Student: The site poses a mixed problem. Greasy aromatic side chains lie among charged ones of both signs, so a binder must cover the grease without leaving charges unanswered or facing their own kind. The target is the UPF0102 protein A3D14_02765, from an unclassified Candidatus Saccharibacteria, and the binder is a 78-residue miniprotein.
Target sequence: MTNFAHGRHAEAVAAEYLENEGYVVLEQNYRTRWCEIDIVAEKGKRVYFTEVKYRQTGAQGGGLDYITPQKLKQMKFAADFWVQDHGWTGDYTLAAIELSGPEYTVENCIFDL
Starting binder sequence: RLREIFLRMSAEEQDELLDRIMAAYRGDDDEPPRPEYREEGEGSPGYADYMAAMRRRMFSAMLDHFDVADILEEFLRQ

In silico complex, binder last:
């Protein structure tokens, strides 16, 4: 399975995980020419702009290592654009989900980045 | 103001500048945008106006989150 196919499947697994945790998934794979958001989910009147990362082997060092300051700026930019584009006036934050291995195991899940 | 400079650019110049800004802030693990990506509604009446508004909103959001002054200055020298 290619990296693209793993990424697509990982996003689907993460969306199901969020639904099982009581989130409502509003959108998956939101894309413009200049930004994208893997999952937009809502829980408790708050929107969670969620990045999904898949690794074929088990993660070492935890999920935060792939969220550099530059990546965080990109995520905040995309979230703010989505908020403007959709007229969202409620609370929102960033989240990340790390999946690994052939079973797509949730290794790390961070809400409120 | 940087917004006034942006507004005077052609649509092609605006697209290229926005592409450069995002390329400068793309992480090592991120995939680049697909070259063939197109917004929904291309070819429809009003598409050009929609895209012009979208470019303005996009640039405004980038100004809030990225340091674009050096990129813009370099872009204008070319």
């Amino acid at each position: 399975m290619t990296n693209f196919a793993h990424g697509r499947h990982a996003e689907a697994v993460a969306a199901e995980y969020l639904e099982n945790e009581g989130y409502v998934v509003l959108e998956q794979n939101y894309r413009t020419r200049w930004c994208e958001i893997d999952i937009v989910a809502e829980k408790g009147k708050r929107v969670y702009f969620t990045e999904v990362k898949y690794r074929q082997t088990g993660a070492q060092g935890g999920g935060l290592d792939y969220i550099t300051p530059q990546k965080l700026k990109q995520m905040k930019f995309a979230a703010d654009f989505w908020v403007q584009d959709h007229g969202w006036t409620g609370d929102y934050t960033l989240a990340a989900i790390e999946l690994s291995g052939p079973e797509y195991t949730v290794e790390n899940c961070i809400f409120d980045l | 103001r940087l917004r006034e400079i942006f507004l005077r650019m052609s649509a092609e110049e605006q697209d290229e500048l926005l592409d450069r800004i995002m390329a400068a802030y793309r992480g090592d693990d991120d995939e680049p945008p697909r070259p063939e990506y197109r917004e929904e509604g291309e070819g429809s009446p009003g598409y050009a106006d929609y895209m012009a508004a979208m470019r303005r909103r996009m640039f405004s959001a980038m100004l809030d989150h990225f340091d674009v002054a050096d990129i813009l200055e370099e872009f204008l020298r070319q």

Tutor: One caution first: every structure and every outcome we discuss is computed, and nothing has been measured. On the target, Trp34, Phe77 and Phe81 form the greasy part. Arg33, Lys71, Lys73 and Lys76 bring positive charge, while Asp80, Asp85 and Glu51 bring negative charge. The starting binder covers this with helix 2, helix 3 and nearby loops, and it is our first reference.

Student: Rank Gly27Gln, Tyr37Glu, Met58Leu and Ala61Ile together against the reference: which binds the target more strongly?

Tutor: The reference is predicted to bind more strongly, so it stays. In loop 37, Tyr37 hydrogen-bonds to the backbone of the target's Arg31 and touches Thr32 and Arg33; Glu37 has no steady contact. In helix 3, Leu58 keeps Met58's aromatic neighbors, and Ile61 adds Asp80, Phe81 and Gln84 to Phe77. Gln27, in a loop, gains a hydrogen bond to Thr68. Losing the tyrosine's contacts may outweigh these gains, but the trial cannot separate the four.

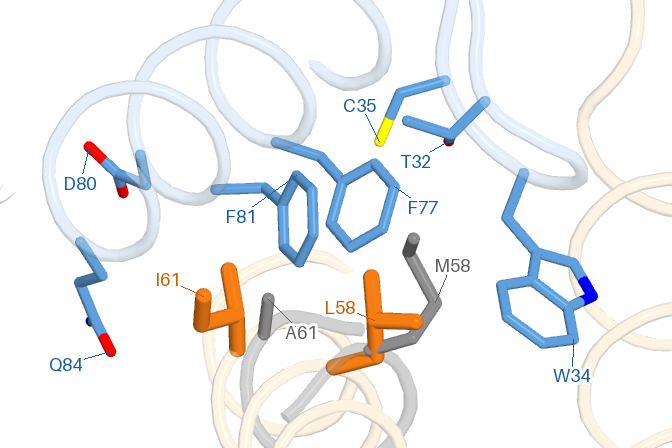
Met58Leu and Ala61Ile beside target residues including Trp34, Phe77 and Phe81, with the old side chains gray, the new ones orange and the target blue. Dashes in these pictures mark polar contacts in a single prediction; the description keeps to bonds found in a majority of the models.

Student: Can you tell me whether Asp15Asn, Met22Leu, Ala24Gln and Arg34Lys make the binder better, worse or the same?

Tutor: Worse, by prediction, and the reference is unchanged. Asp15, in helix 2, forms a salt bridge with the target's Arg33. Asn15 still touches Arg33 and Trp34, but it is neutral, so the salt bridge goes. Leu22 keeps Trp34 but loses Phe77. Gln24 keeps its backbone hydrogen bond to Gln70, and Lys34 gains a salt bridge with the target's Glu36. The lost charge pair is a plausible cause, though not an isolated one.

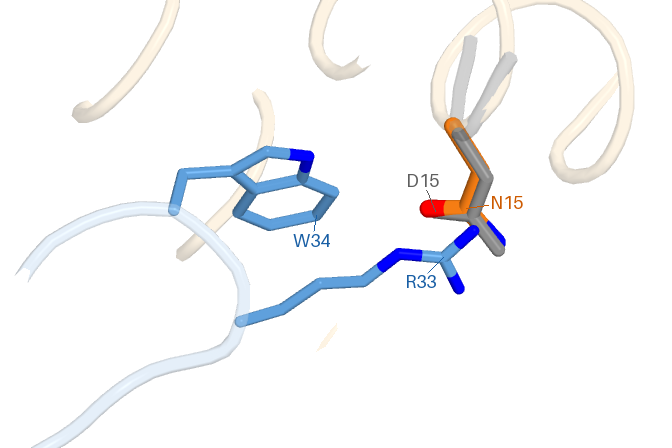
Asp15Asn beside the target's Arg33 and Trp34.

Student: Could Arg26Gln, Met54Ala, Met58Leu and Phe66Gln together give the binder a tighter hold on the target?

Tutor: No, a much looser hold is predicted, and the reference stands. Met54 and Met58 lie in helix 3 against Phe81, with Met58 also reaching Trp34 and Phe77. Phe66, in the loop beyond, covers Lys73, Gln74 and Phe77, while Arg26 uses its backbone to hydrogen-bond with Gln70. The variant has no trustworthy modelled pose, so its contacts cannot be compared. Trading Met54 and Phe66 for smaller or polar groups probably weakens the greasy contact, but no single mutation can be blamed.

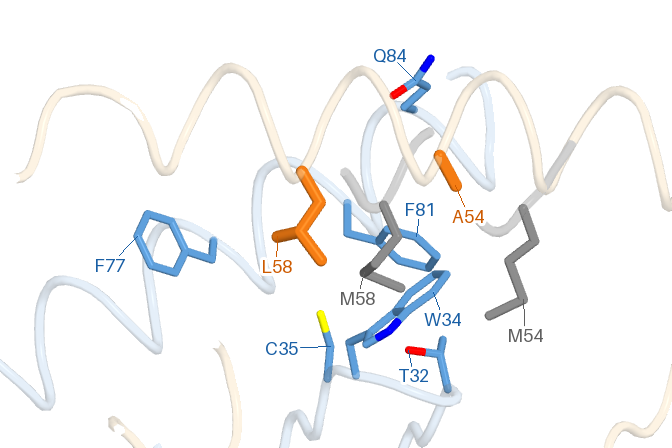
Met58Leu and Met54Ala beside target residues including Trp34, Phe77 and Phe81.

Student: Rank Arg57Ile, on its own, against the reference: which binds more strongly?

Tutor: The reference, by a wide predicted margin, so it is kept. Arg57, in helix 3, makes a salt bridge with the target's Asp85. Ile57 instead lies against Phe81 and Gln84. The new greasy contact apparently does not repay the loss of the positive charge that answered Asp85.

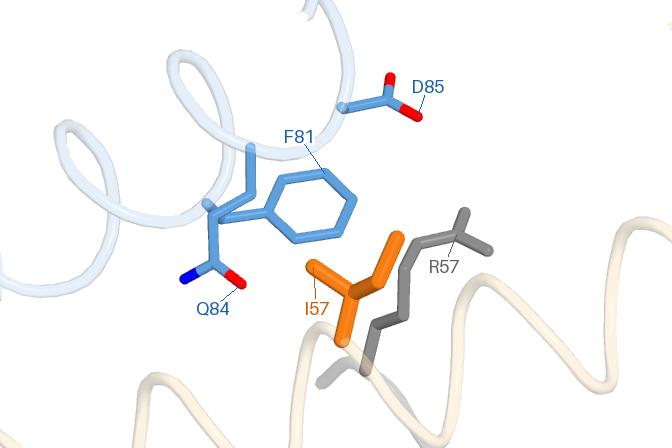
Arg57Ile beside the target's Phe81, Gln84 and Asp85.

Student: Is the Gly27Pro variant better, worse or the same?

Tutor: Better, according to the prediction, and it becomes the new reference. Gly27 sits in the loop after helix 2 and makes only marginal contact with Gln70 and Gln74. Pro27 rests against Gln70, Lys71 and Gln74. The likely reason is simple: proline has a nonpolar side chain to offer and glycine has none. The gain comes even though Asp29 loses its salt bridge with Lys53 and Phe66 loses Gln74.

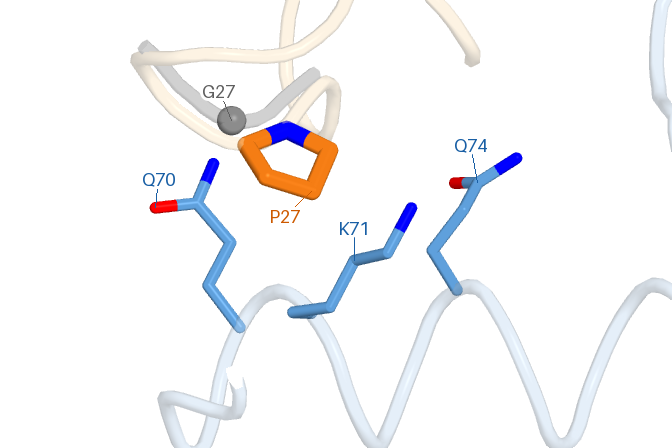
Gly27Pro beside the target's Gln70, Lys71 and Gln74.

Student: Could Arg34Glu give this new reference a tighter hold?

Tutor: No, the hold is expected to stay similar, and the reference is retained. The binder's Arg34, in a loop, sits near the target's Arg31, a like charge. Glu34 reverses the sign, yet makes only slight contact with Arg31. With so little contact, the charge probably counts for little here.

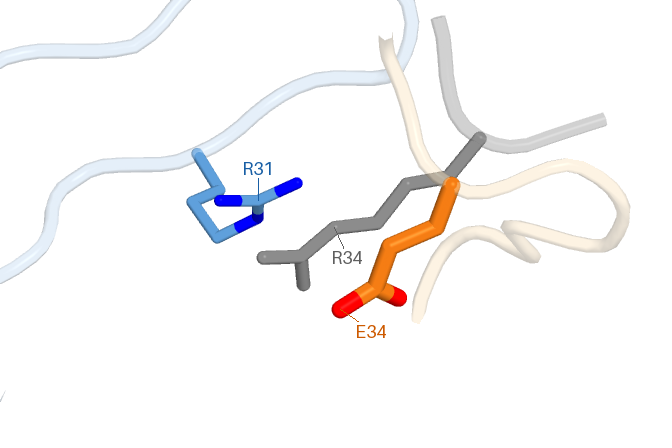
Arg34Glu beside the target's Arg31.

Student: Rank Pro27Ser, Glu39Asp, Arg55Val and Phe66Leu together against the reference: which binds more strongly?

Tutor: The reference is predicted to be far stronger, and it remains. Pro27 covers Gln70, Lys71 and Gln74, the binder's Glu39 hydrogen-bonds to the backbone of the target's Arg33, Arg55 lies against Trp34, and Phe66 touches Lys73 and Phe77. The model gives no reliable pose for the variant, so we cannot see what replaces them. All four mutations shorten or shrink a contacting side chain, which may be the trouble, but the blame cannot be divided.

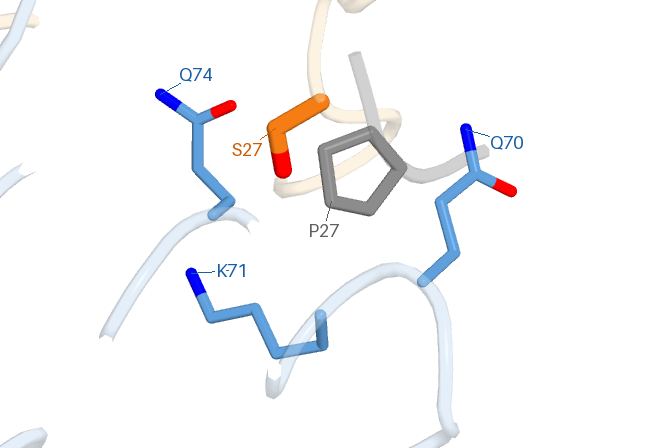
Pro27Ser, with the variant laid onto the earlier design's pose, beside the target's Gln70, Lys71 and Gln74.

Student: Is Asp19Asn, alone, better, worse or the same?

Tutor: Worse, the prediction says, so the reference holds. Asp19, in helix 2, has a salt bridge with the target's Arg33 and a hydrogen bond to Trp34. Asn19 keeps only the hydrogen bond, as expected for a neutral side chain of similar size. The binder's Glu39 picks up a salt bridge with Arg33, and its Arg34 pairs with the target's Asp38, but these do not seem to make up the loss.

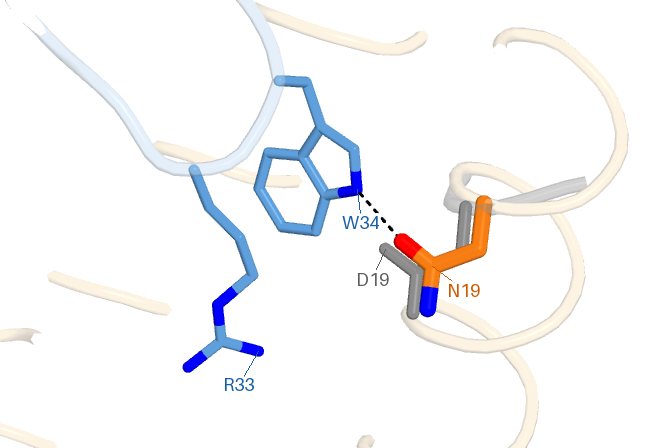
Asp19Asn beside the target's Arg33 and Trp34.

Student: Could Asp15Asn, Leu18Met, Arg55Lys and Arg57His together tighten the hold?

Tutor: No, a looser hold is predicted, and the reference stays put. Asn15 again loses the salt bridge with the target's Arg33. Met18 and Lys55 both keep their contact with Trp34. His57 gives up the salt bridge with Asp85 and touches Gln84 instead. The whole pose shifts, costing Met58 and Met62 their contact with Trp34. Two lost charge pairs fit the result, but the shift and the grouping leave the cause open.

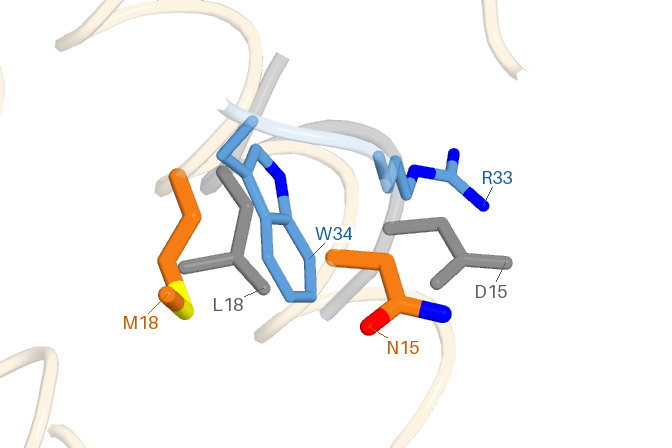
Asp15Asn and Leu18Met beside the target's Arg33 and Trp34.

Student: Rank His65Glu against the reference: which binds more strongly?

Tutor: The reference, and the predicted gap is large, so nothing carries forward. His65, near the end of helix 3, touches Lys76, Phe77 and Asp80 and hydrogen-bonds to Asp80. Glu65 touches the same three residues but loses the hydrogen bond and sets a negative charge near Asp80's own. Repulsion between like charges is the probable reason.

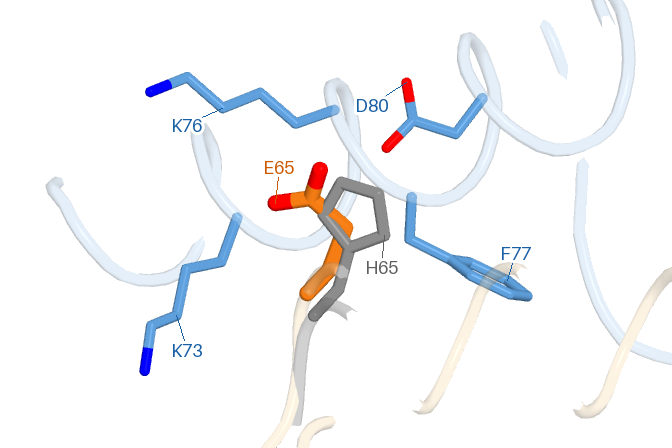
His65Glu beside the target's Lys73, Lys76, Phe77 and Asp80.

Student: Back to the loop: is Arg34Met better, worse or the same?

Tutor: The same, as far as the prediction can tell, and the reference is not replaced. Met34 has only weak contact with a handful of target residues, Arg31 and Glu36 among them. Tyr37 loses its hydrogen bond to the backbone of Arg31, while Met54 gains Phe81. A position with so little grip seems able to take a greasy side chain as easily as a charged one.

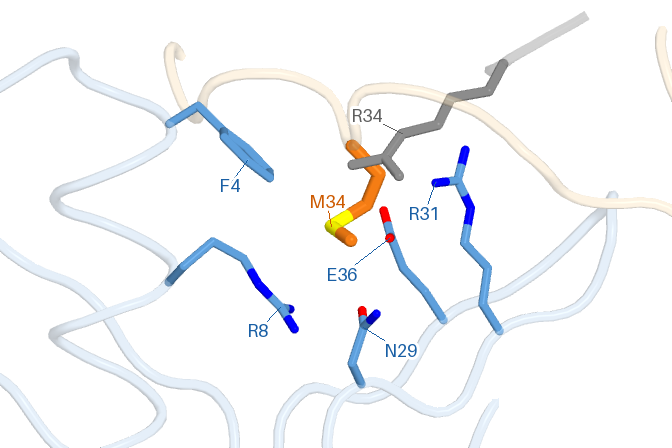
Arg34Met, with the old binder laid onto the new pose, beside the target's Phe4, Arg8, Asn29, Arg31 and Glu36.

Student: Could Glu36Asp, Ala53Arg, Arg57Ile and His65Asn together give a tighter hold? Arg57Ile is back, in new company.

Tutor: Yes, a tighter hold is predicted, and this variant becomes the reference. Ile57 again trades the salt bridge with Asp85 for contact with Phe81 and Gln84. This time Arg53, also in helix 3, forms a salt bridge with Asp85 and hydrogen-bonds to its backbone, where Ala53 had no steady contact. Asn65 keeps the hydrogen bond to Asp80, and the binder's residue 36 has no steady contact before or after. Perhaps Arg53 takes over the charge role that Arg57 gives up, though no trial tests it alone.

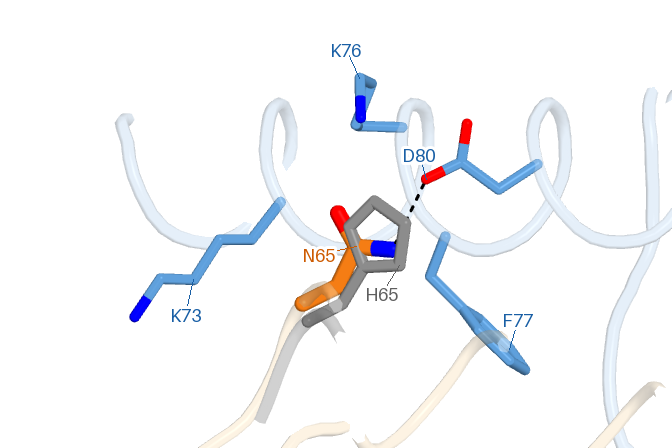
His65Asn beside the target's Lys73, Lys76, Phe77 and Asp80.

Student: Rank Asp19Asn, Ile57Leu, Ser60Asp and Phe66Val against this reference: which binds more strongly?

Tutor: The reference is predicted to be much stronger, and it stays. Asp19 holds Arg33 by a salt bridge, Ile57 touches Phe81 and Gln84, Ser60 sits at the edge of Gln84, and Phe66 covers Lys73 and Phe77. No dependable pose emerges for the variant. Asn19 removes a charge that Arg33 favors, and Val66 is smaller than phenylalanine; either could contribute, but the trial does not say which matters.

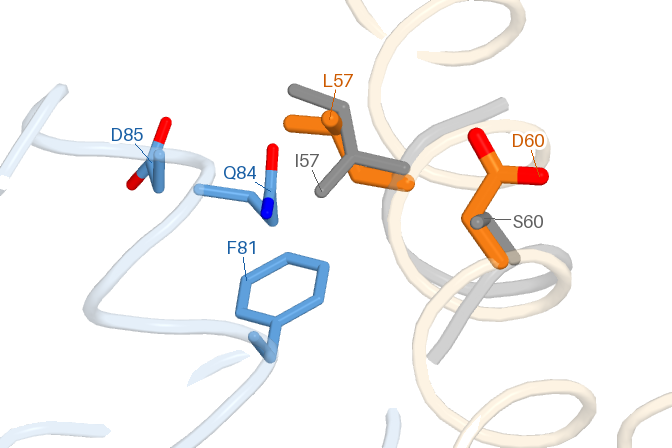
Ile57Leu and Ser60Asp beside the target's Phe81, Gln84 and Asp85.

Student: Is Ala11Pro, in helix 2, better, worse or the same?

Tutor: The same, by prediction, so the reference carries on. Neither Ala11 nor Pro11 has a steady contact with the target, which fits the lack of any clear change.

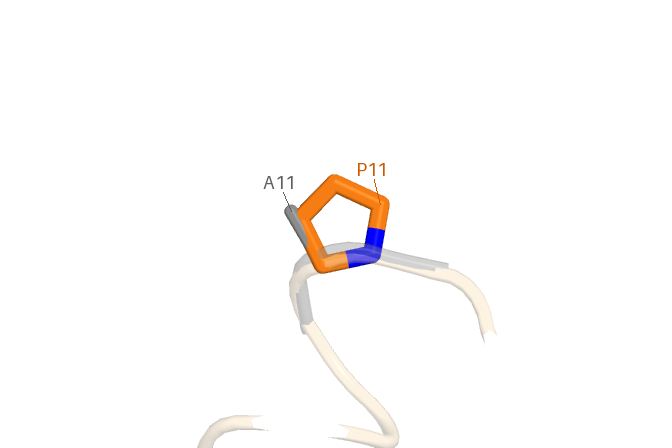
Ala11Pro, with no target residue close enough to be drawn.

Student: Could Asp15Thr, Asp29Gly, Arg34Glu and Asn65His together tighten the hold?

Tutor: No, the predicted hold is far looser, and the reference survives. His65 keeps the hydrogen bond to Asp80 and adds further contact with it. Gly29 and Glu34 replace residues that had no steady contact. Thr15 still touches Arg33 and Trp34 but, being neutral, loses the salt bridge with Arg33. That is the clearest loss and a reasonable suspect, though the mutations came as a group.

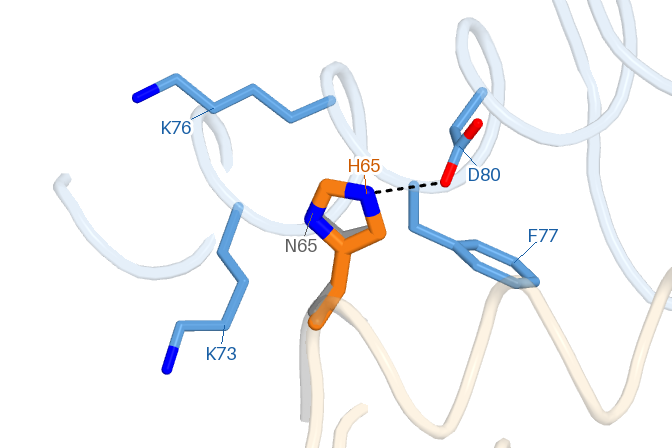
Asn65His beside the target's Lys73, Lys76, Phe77 and Asp80.

Student: Rank Asp15Thr, Met22Ala, Met58Ala and Ala61Ile against the reference: which binds more strongly?

Tutor: The reference, by a large predicted margin, so it is kept. Thr15 loses the salt bridge with Arg33 and the contact with Trp34. Ala22 and Ala58 both let go of Phe77, though each still touches Trp34. Ile61 gains Gln84. Less charge pairing and less greasy contact both fit the result, and the trial cannot weigh one against the other.

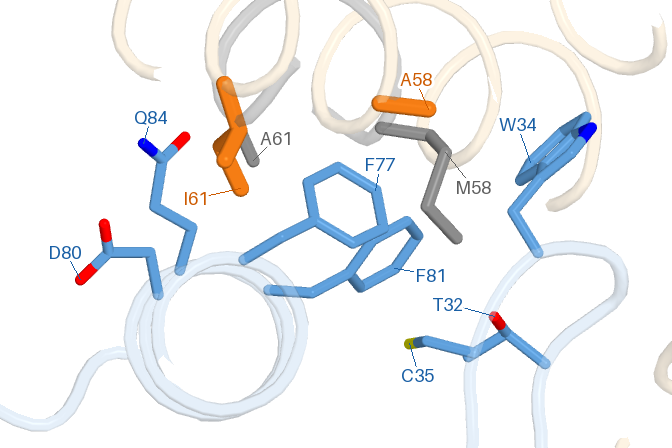
Ala61Ile and Met58Ala beside target residues including Trp34, Phe77, Asp80 and Phe81.

Student: Now the same two alanines in other company: are Met22Ala, Asp28Pro, Asp30Glu and Met58Ala together better, worse or the same?

Tutor: Better, the prediction says, and this variant is the new reference. Both alanines again lose Phe77, so they are not ruinous in every setting. Glu30, in the loop after helix 2, keeps the salt bridge with Lys71 and adds side-chain contact with it, perhaps because glutamate is longer than aspartate. Pro28 makes as little contact as Asp28 did. Elsewhere, the binder's Tyr25 reaches Lys73 and its Pro33 reaches Arg33 and Trp34. The contacts do not fully explain the gain.

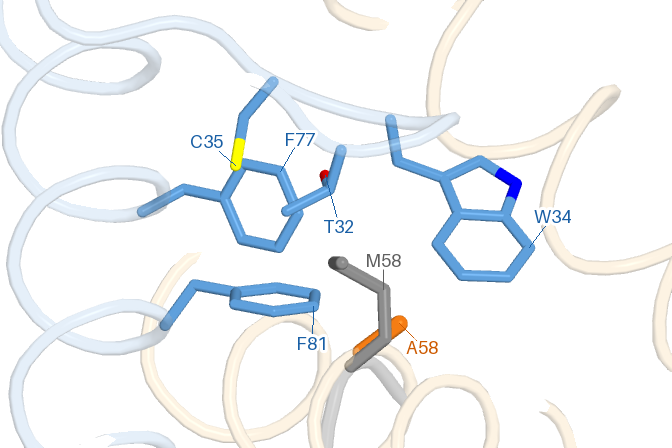
Met58Ala beside the target's Thr32, Trp34, Cys35, Phe77 and Phe81.

Student: Could Glu30Gln, Met62Tyr, Asn65Lys and Phe66Tyr together give a tighter hold?

Tutor: No, a much looser hold is predicted, and the reference is unchanged. Gln30 is neutral and swaps the salt bridge with Lys71 for a hydrogen bond to Gln74. Tyr62 keeps Trp34 and Phe77. Lys65 gains a salt bridge with Asp80 but loses Phe77, and Tyr66 loses Gln74. Asp19 also loses its hydrogen bond to Trp34. The lost charge pair at Lys71 may matter, but the new one at Asp80 blurs the account.

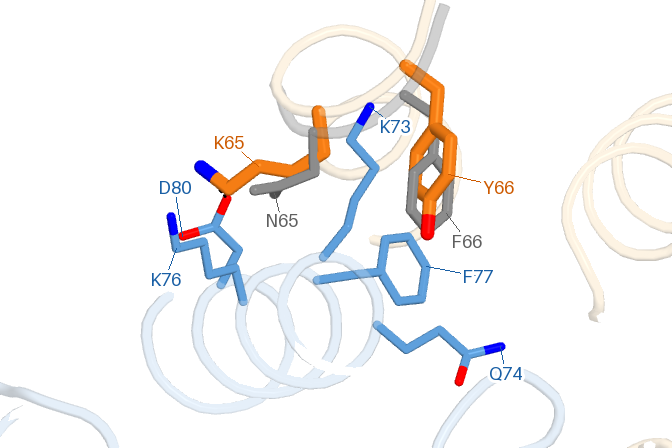
Asn65Lys and Phe66Tyr beside the target's Lys73, Gln74, Lys76, Phe77 and Asp80.

Student: So which design finishes on top?

Tutor: The one carrying Met22Ala, Asp28Pro, Asp30Glu and Met58Ala on top of the earlier gains. It is predicted to bind far better than the starting binder.
Final binder sequence: RLREIFLRMSAEEQDELLDRIAAAYRPPDEEPPRPDYREEGEGSPGYADYMARMRRIAFSAMLDNFDVADILEEFLRQ

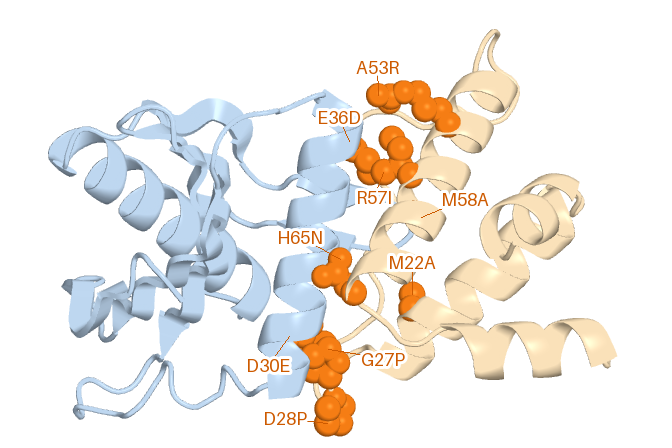
The whole final complex, target pale blue and binder pale orange, with side chains that differ from the start as orange spheres.

Student: What does this target want from a binder?

Tutor: The predictions favor acids facing Arg33. Replacing Asp19 with asparagine is worse even alone, and every neutral replacement of Asp15 sits in a losing group. Position 30 also looks best acidic, opposite Lys71.

Near Asp85, they favor a positive charge. Losing Arg57 alone is costly, while Ile57 appears in a winning group that also brings Arg53. At position 65, facing Asp80, histidine or asparagine can hydrogen-bond, and glutamate should be avoided.

For Trp34, Phe77 and Phe81, the predictions favor nonpolar cover from helices 2 and 3, through residues such as Leu18, Met54, Ile57 and Met62. The best size at 22 and 58 is unsettled, since alanine there appears in both a losing and a winning group. Phe66 is best left alone: every replacement falls in a heavily losing group, though never by itself. Proline suits position 27, where it beats glycine directly.

Positions 11 and 34 have little grip on the target, and single mutations there change little. Above all, avoid removing a charge that answers the target's unless another can take its place.